Minibinder designs against a Clostridium MaoC family dehydratase

The target was a MaoC family dehydratase from Clostridium.

Target sequence: MPDINNYYIGQSAEYIKELGEEEVNLYAKATGDYNYIHMDEERAKRSFFKGGIVHGMLTAGLISAVIGTKLPGEGNIYLSQSFEFIKYVRIGEKIKAKVTIKKIDKKKRIIYLDTVCCNKKEEIVLNGEAKVYLLPR

Starting binder sequence: SETMRVLDEFFDAIEANIGGELTPEMRQLMKELREEAELRAPYFPEDMKEALEDFLRELIARLNGEDGDEPPLTADEVHEILEFLLDDVKNATY

Predicted starting complex, target first:
Amino acid sequence: MPDINNYYIGQSAEYIKELGEEEVNLYAKATGDYNYIHMDEERAKRSFFKGGIVHGMLTAGLISAVIGTKLPGEGNIYLSQSFEFIKYVRIGEKIKAKVTIKKIDKKKRIIYLDTVCCNKKEEIVLNGEAKVYLLPR
Amino acid sequence: SETMRVLDEFFDAIEANIGGELTPEMRQLMKELREEAELRAPYFPEDMKEALEDFLRELIARLNGEDGDEPPLTADEVHEILEFLLDDVKNATY
């Protein structure tokens, strides 16, 4: 189980995933977000986006995968998340979610995380912050 | 704003190139599109503003006969574009 003394400021983890049609369809089915800009490629091609884009919340979900499975991983309670959408993501893009420890409050057992998603050009598509609580043990 | 300037330029290109074929319905769509863009575009993220502006510039070029790879836009095509563009601006999202 995680000992808070094993974590340090600047520690990071990442996860890379292609967000293609399968992922978009699964997200829409799970959440009910069938907005045409994600689901109807022929209509989306005629929009000013010139094609389908990934749900912003699906992209953000990659941060949850990093936090829950990698850093801090098992034994944390995901307290809060905020972020802003910066750039849209084309269906089929590979996205890297990266989480970096910004601050550790050992008394409260809270780790503060910078959270970001980037495209293959290393452009930020969303960024924000998370707080997690490390359970004692 | 740059977005509203480009939009007004698009409307000027329509008047200059399609003007005699503009229907009252098309003029109403142009009015609504301008109203919705003015209300919403200040809140678009920068990449969304850029996407909209680039799209409008391509249409302007095509209306003015400056896009050698594309046939000129017809009045019916402009009508359809106005309908879709209004819908897109009203529903812009990530």

All structures and changes in binding described here were computed, not measured.

The first mutant put leucine in place of Phe84, in the binder's fourth helix, and its predicted grip on the target tightened. Like phenylalanine, leucine lay against the target's Arg43 and Arg46 and kept a backbone hydrogen bond to Arg43. The binder's Tyr94 gained a hydrogen bond to the backbone of target Tyr88. A flexible chain may have suited the arginines better than a ring. This became the working design.

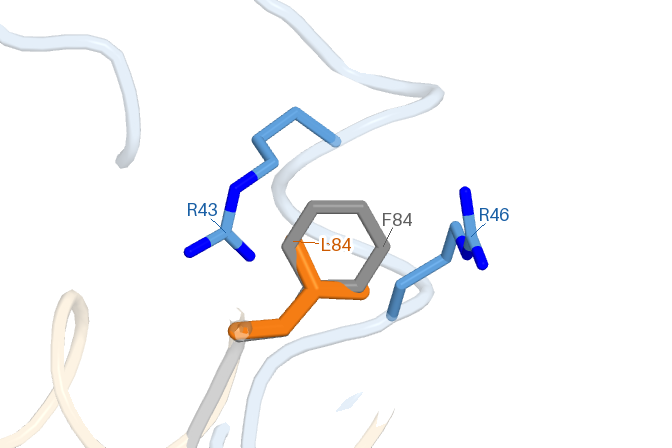
Leucine in place of Phe84 beside target Arg43 and Arg46, with the old side chain gray, the new one orange and target residues blue. Here and below, any dashes link polar atoms that lie close in one sampled model; the text goes by what most predictions agree on, which may be fewer bonds.

Asparagine in place of Asp47 and aspartate in place of Glu58, both in the third helix, gave a looser predicted binder than the working design. Asn47 still touched target Lys87 and Tyr88, and Asp58 still paired with target Lys50. The binder's Tyr94 lost its new hydrogen bond, but its Pro45 and Glu46 gained contacts, so the cause was unclear.

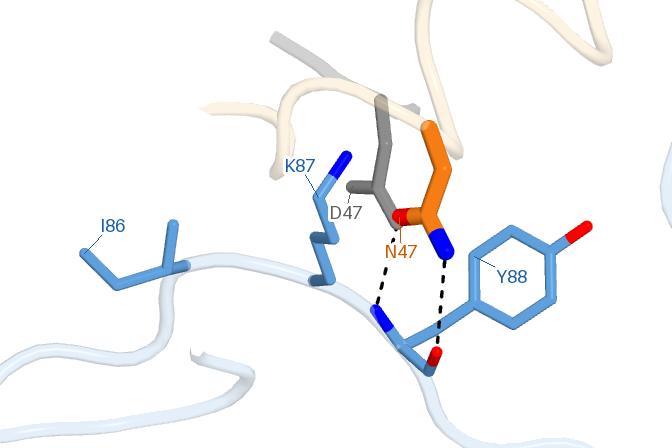
Asparagine in place of Asp47, near target Ile86, Lys87 and Tyr88.

Phenylalanine in place of Asp87, with leucine in place of the terminal Tyr94, left expected binding about unchanged. Position 87 traded a salt bridge with target Arg43 for packing against target Tyr36. Leu94 touched only target Tyr88, giving up tyrosine's other packing and its hydrogen bonds to the target backbone. The new aromatic contact may have offset those losses. Neither edit was kept.

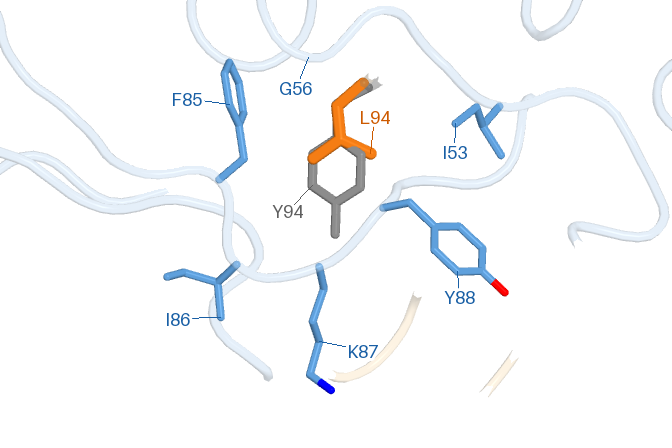
Leucine in place of Tyr94, near target Phe85, Ile86, Lys87 and Tyr88.

For lysine in place of Asp47 and asparagine in place of Asp88, the computed consequence was a large loss of binding. The mutant could not be placed reliably on the target. Asp47 had sat beside target Lys87, while Asp88 had bonded to target Tyr36 and Arg43. Removing both acids and adding a positive charge plausibly clashed with this basic surface.

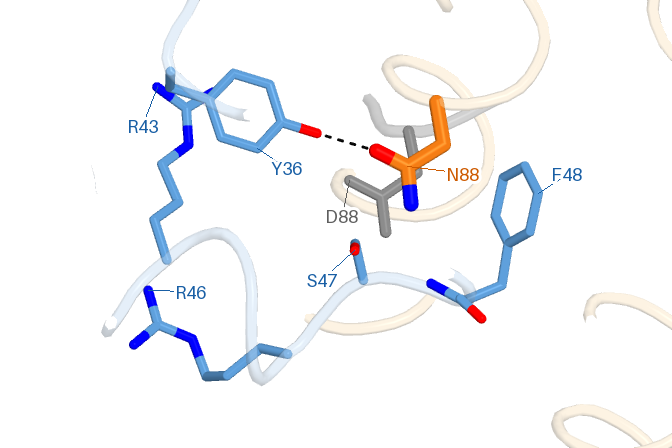
Asparagine in place of Asp88, near target Tyr36, Arg43, Ser47 and Phe48.

Introducing glutamate in place of Leu84 kept predicted affinity about level. Glutamate preserved the packing and added salt bridges to target Arg43 and Arg46. However, the binder's Glu80 lost its own bridge to that Arg46, and its Met48 and Tyr94 also shed contacts, so gains and losses may have cancelled. Leucine stayed.

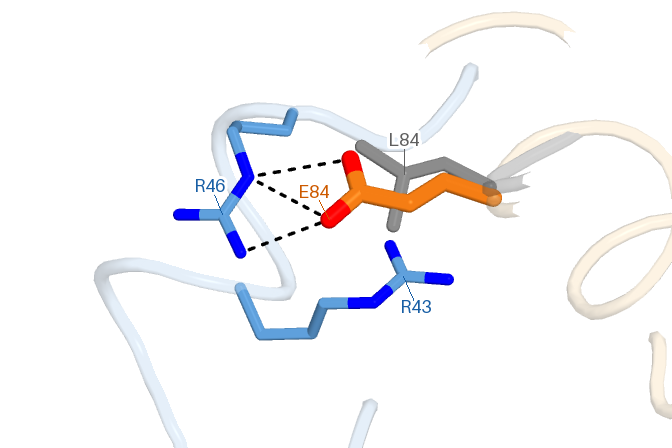
Glutamate in place of Leu84, beside target Arg43 and Arg46.

With tyrosine in place of Leu84, modelled binding went down. Tyrosine hydrogen-bonded to target Arg46 but no longer touched target Arg43, and the binder's Glu80 again lost its salt bridge. Both aromatic residues had now done worse here than leucine, suggesting that rings fitted this site less well.

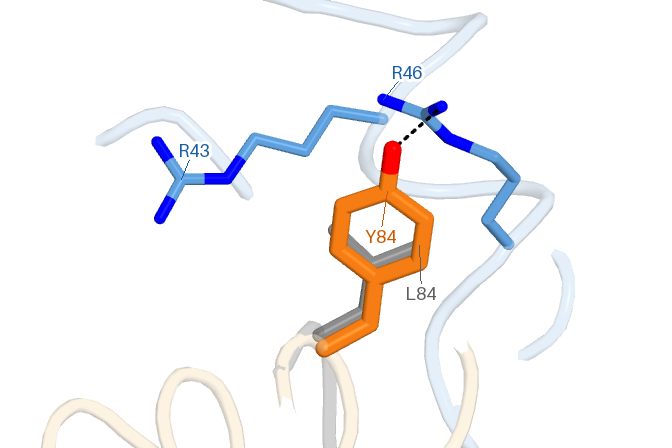
Tyrosine in place of Leu84, beside target Arg43 and Arg46.

The binder was next altered by glutamate in place of Asp47 and leucine in place of Met48, and its predicted hold loosened. Both kept their partners, with Leu48 still against target Phe48 and Phe49. Only the hydrogen bond from binder Tyr94 to target Tyr88 disappeared. Branched leucine may have fitted the rings less comfortably than methionine, though this pair could not separate the edits.

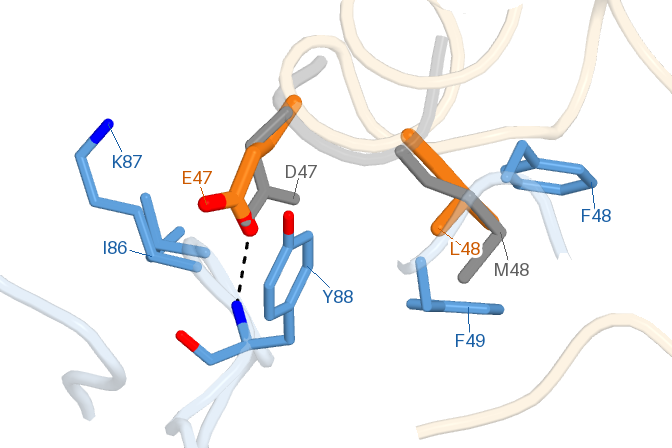
Glutamate in place of Asp47 and leucine in place of Met48, near target Phe48, Phe49, Lys87 and Tyr88.

Serine in place of Ala51 and leucine in place of Phe55 produced a far looser binder in the prediction. Both third-helix positions touched target Phe48, and serine added a hydrogen bond to target Tyr88, which alanine had only grazed. The contacts alone did not explain the drop. Burying a hydroxyl or losing aromatic surface beside that phenylalanine could have been costly.

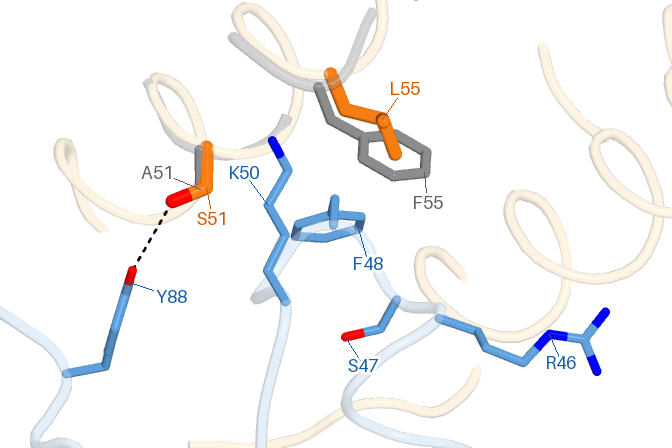
Serine in place of Ala51 and leucine in place of Phe55, near target Phe48, Lys50 and Tyr88.

Phenylalanine in place of Ala51, with glutamine in place of Tyr94, was expected to weaken binding greatly. Phe51 reached target Phe48 and Phe49, while Gln94 kept some packing but lost the hydrogen bonds to the backbone of target Ile86 and Tyr88. Since an earlier mutant had tolerated losing Tyr94, crowding at position 51 was a reasonable but unproven suspect.

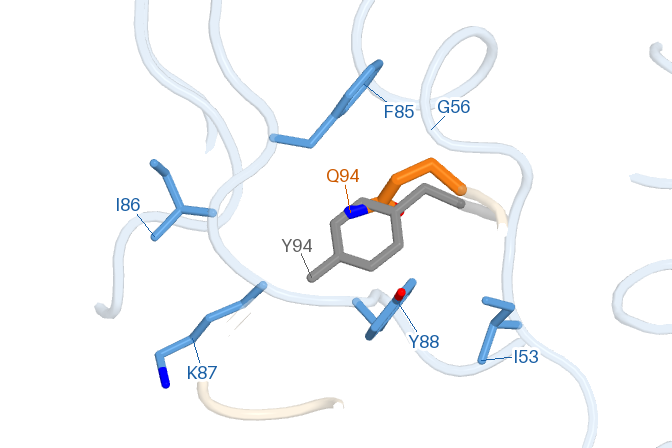
Glutamine in place of Tyr94, near target Phe85, Ile86, Lys87 and Tyr88.

Glutamine in place of Glu80 and glycine in place of Val89 brought a large predicted loss, with no trustworthy bound arrangement. Glutamine removed the charge that had paired with target Arg46, although the Glu84 mutant had lost that bridge without harm. Val89 had hardly reached target Phe48, but glycine there may have destabilized the fourth helix.

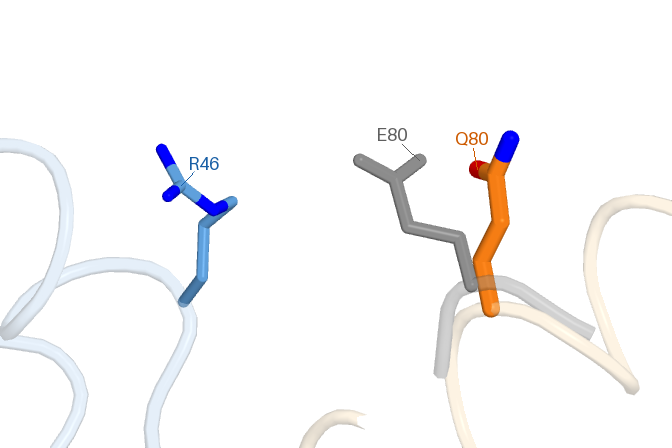
Glutamine in place of Glu80, near target Arg46.

Introducing serine in place of Asp47 left computed affinity much as it was. Serine kept the contacts with target Lys87 and Tyr88 and added a backbone hydrogen bond with target Ile86. The binder's Pro45, Asn91 and Ala92 also gained contacts, to no clear benefit. Position 47 apparently did not need a negative charge, but aspartate stayed.

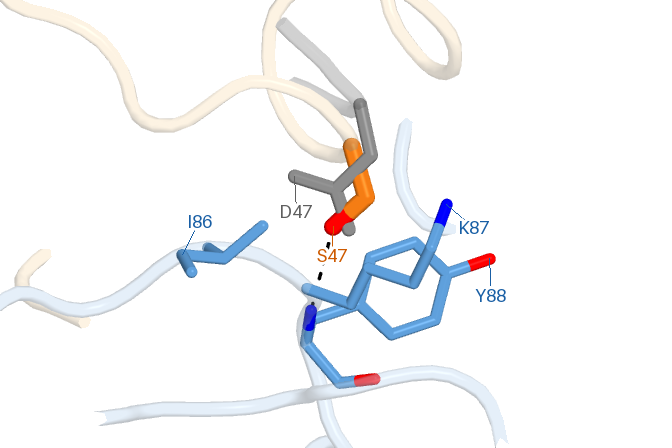
Serine in place of Asp47, near target Ile86, Lys87 and Tyr88.

With histidine in place of Pro45 and glutamine in place of Leu52, predicted binding fell steeply. In the loop before the third helix, histidine packed against target Phe85 and bonded to its backbone, where proline had made little contact. Gln52 still touched target Phe48, but a polar amide at this hydrophobic spot may have outweighed the new contacts.

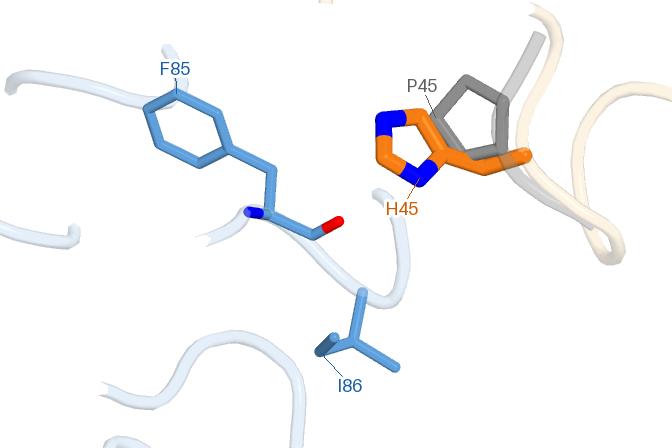
Histidine in place of Pro45, near target Phe85 and Ile86.

The binder was then altered by glutamate in place of Asp47 alone, and its modelled grip stayed about the same. The longer acid kept the old contacts and added a salt bridge to target Lys87. It was not retained, but it pointed to Leu48 as the likely liability when the two had been combined.

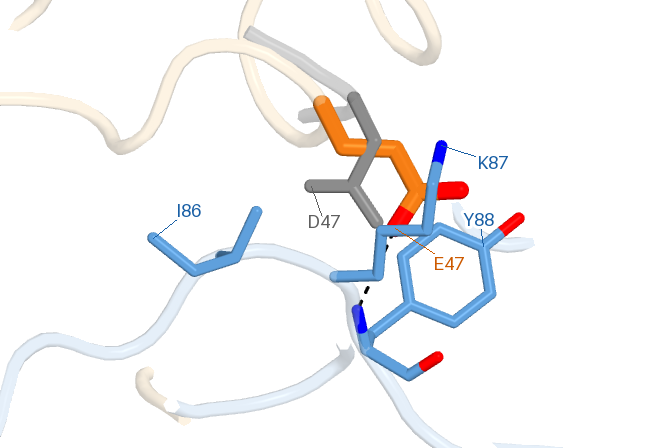
Glutamate in place of Asp47, near target Ile86, Lys87 and Tyr88.

Tyrosine in place of Phe55 and serine in place of Thr93 gave a tighter predicted binder. Tyr55 kept a ring against target Phe48. Ser93 still touched target Asn35 and added backbone hydrogen bonds to it and to target His38. The binder's neighbouring Asn91, Ala92 and Tyr94 gained contacts with target Asn35, Ile37 and Gly56, respectively. The tail may have seated better, though neither edit was tested alone. Both entered the working design.

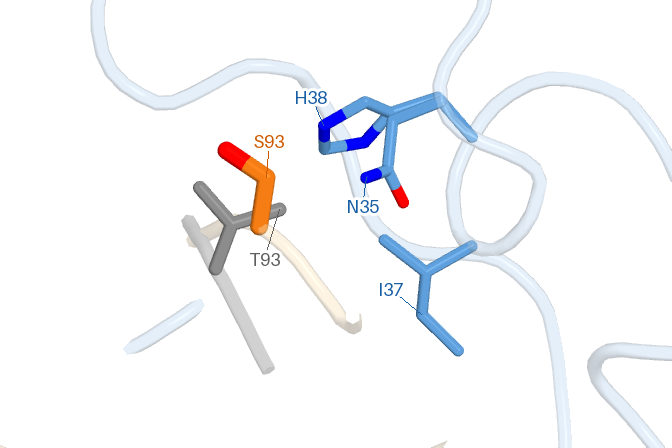
Serine in place of Thr93, near target Asn35, Ile37 and His38.

Leucine in place of Pro45, with glutamate in place of Leu84, was expected to strengthen binding. Leu45 lay along the target stretch from Phe85 to Tyr88, which proline had scarcely reached. Glu84 took over the salt bridge to target Arg46 from the binder's Glu80. The binder's Met48 shifted from target Phe48 to Tyr88, and its Ala51 settled against that Phe48. Glu84 alone had made little difference in an earlier background, so Leu45 was the likelier source of the gain. Both were carried forward.

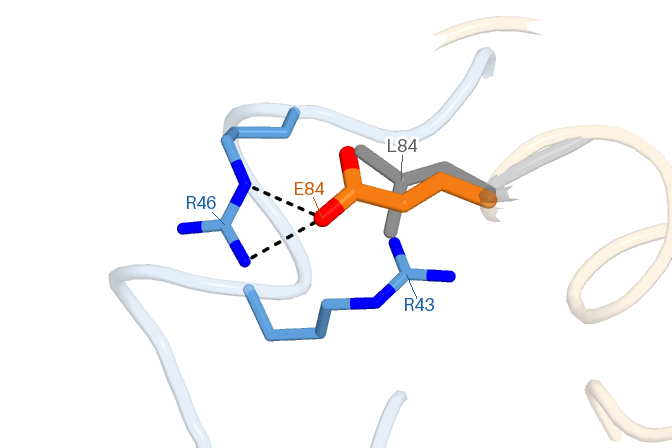
Glutamate in place of Leu84, with target Arg43 and Arg46.

For asparagine in place of Asp47 and serine in place of Ala92, the computed consequence was a loss of binding. Asn47 kept its contacts, and Ser92 touched target Tyr36 as well as Ile37. The binder's Tyr94, however, lost its packing against target Gly56 and Tyr88 and its bond to the backbone of target Lys87. Disturbing the tail may have cost more than was gained elsewhere, and both edits were dropped.

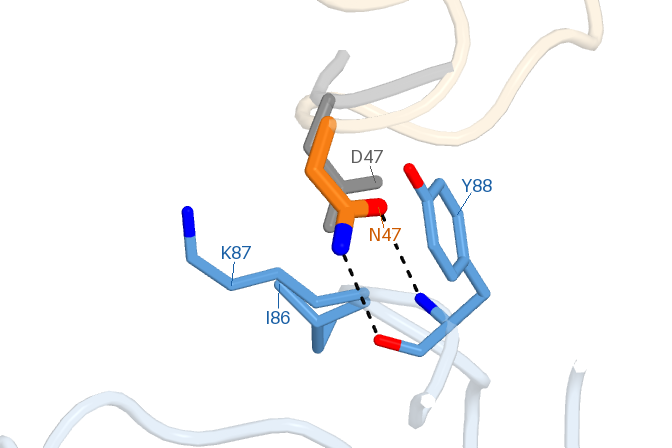
Asparagine in place of Asp47, with target Ile86, Lys87 and Tyr88.

The best design overall carried Leu45, Tyr55, Glu84 and Ser93 and was predicted to bind far better than the start. In its confidently modelled complex, Tyr55 also hydrogen-bonded to the backbone of target Arg46.

Final binder sequence: SETMRVLDEFFDAIEANIGGELTPEMRQLMKELREEAELRAPYFLEDMKEALEDYLRELIARLNGEDGDEPPLTADEVHEILEELLDDVKNASY

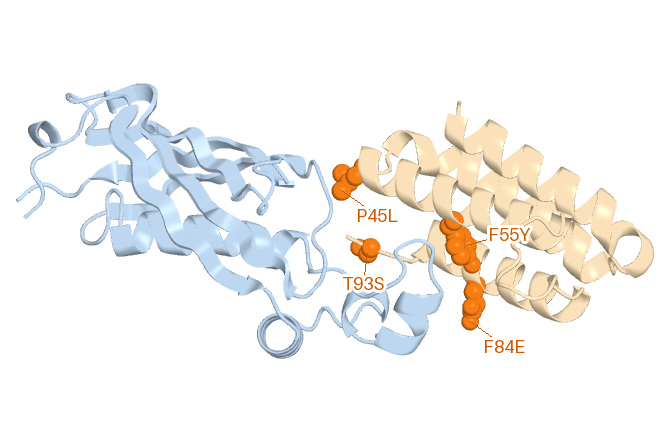
The final complex, with the target pale blue, the binder pale orange and side chains that differ from the start as orange spheres.

The predictions favored a hydrophobic face against the target's Phe48, Phe49 and Tyr88, made of binder Met48, a small Ala51, Leu52 and an aromatic residue at 55. They also favored leucine at binder position 45, along the target's Phe85 to Tyr88. Binder Asp88, Asp87, Glu84 and Glu58 met the target's basic Arg43, Arg46 and Lys50, although extra salt bridges did not by themselves improve predicted binding. Binder position 84 suited leucine or glutamate better than a ring, and position 47 accepted aspartate, glutamate or serine. The favored tail, with Ala92, Ser93 and Tyr94, bound largely through backbone hydrogen bonds.

The predictions disfavored mutants with polar residues at binder positions 51 or 52, bulk at 51, leucine at 48 or 55, asparagine or lysine at 47, glycine at 89, or neutralized acids at 80 or 88. Those warnings came from paired edits, so they apply more firmly to the combinations than to any single residue.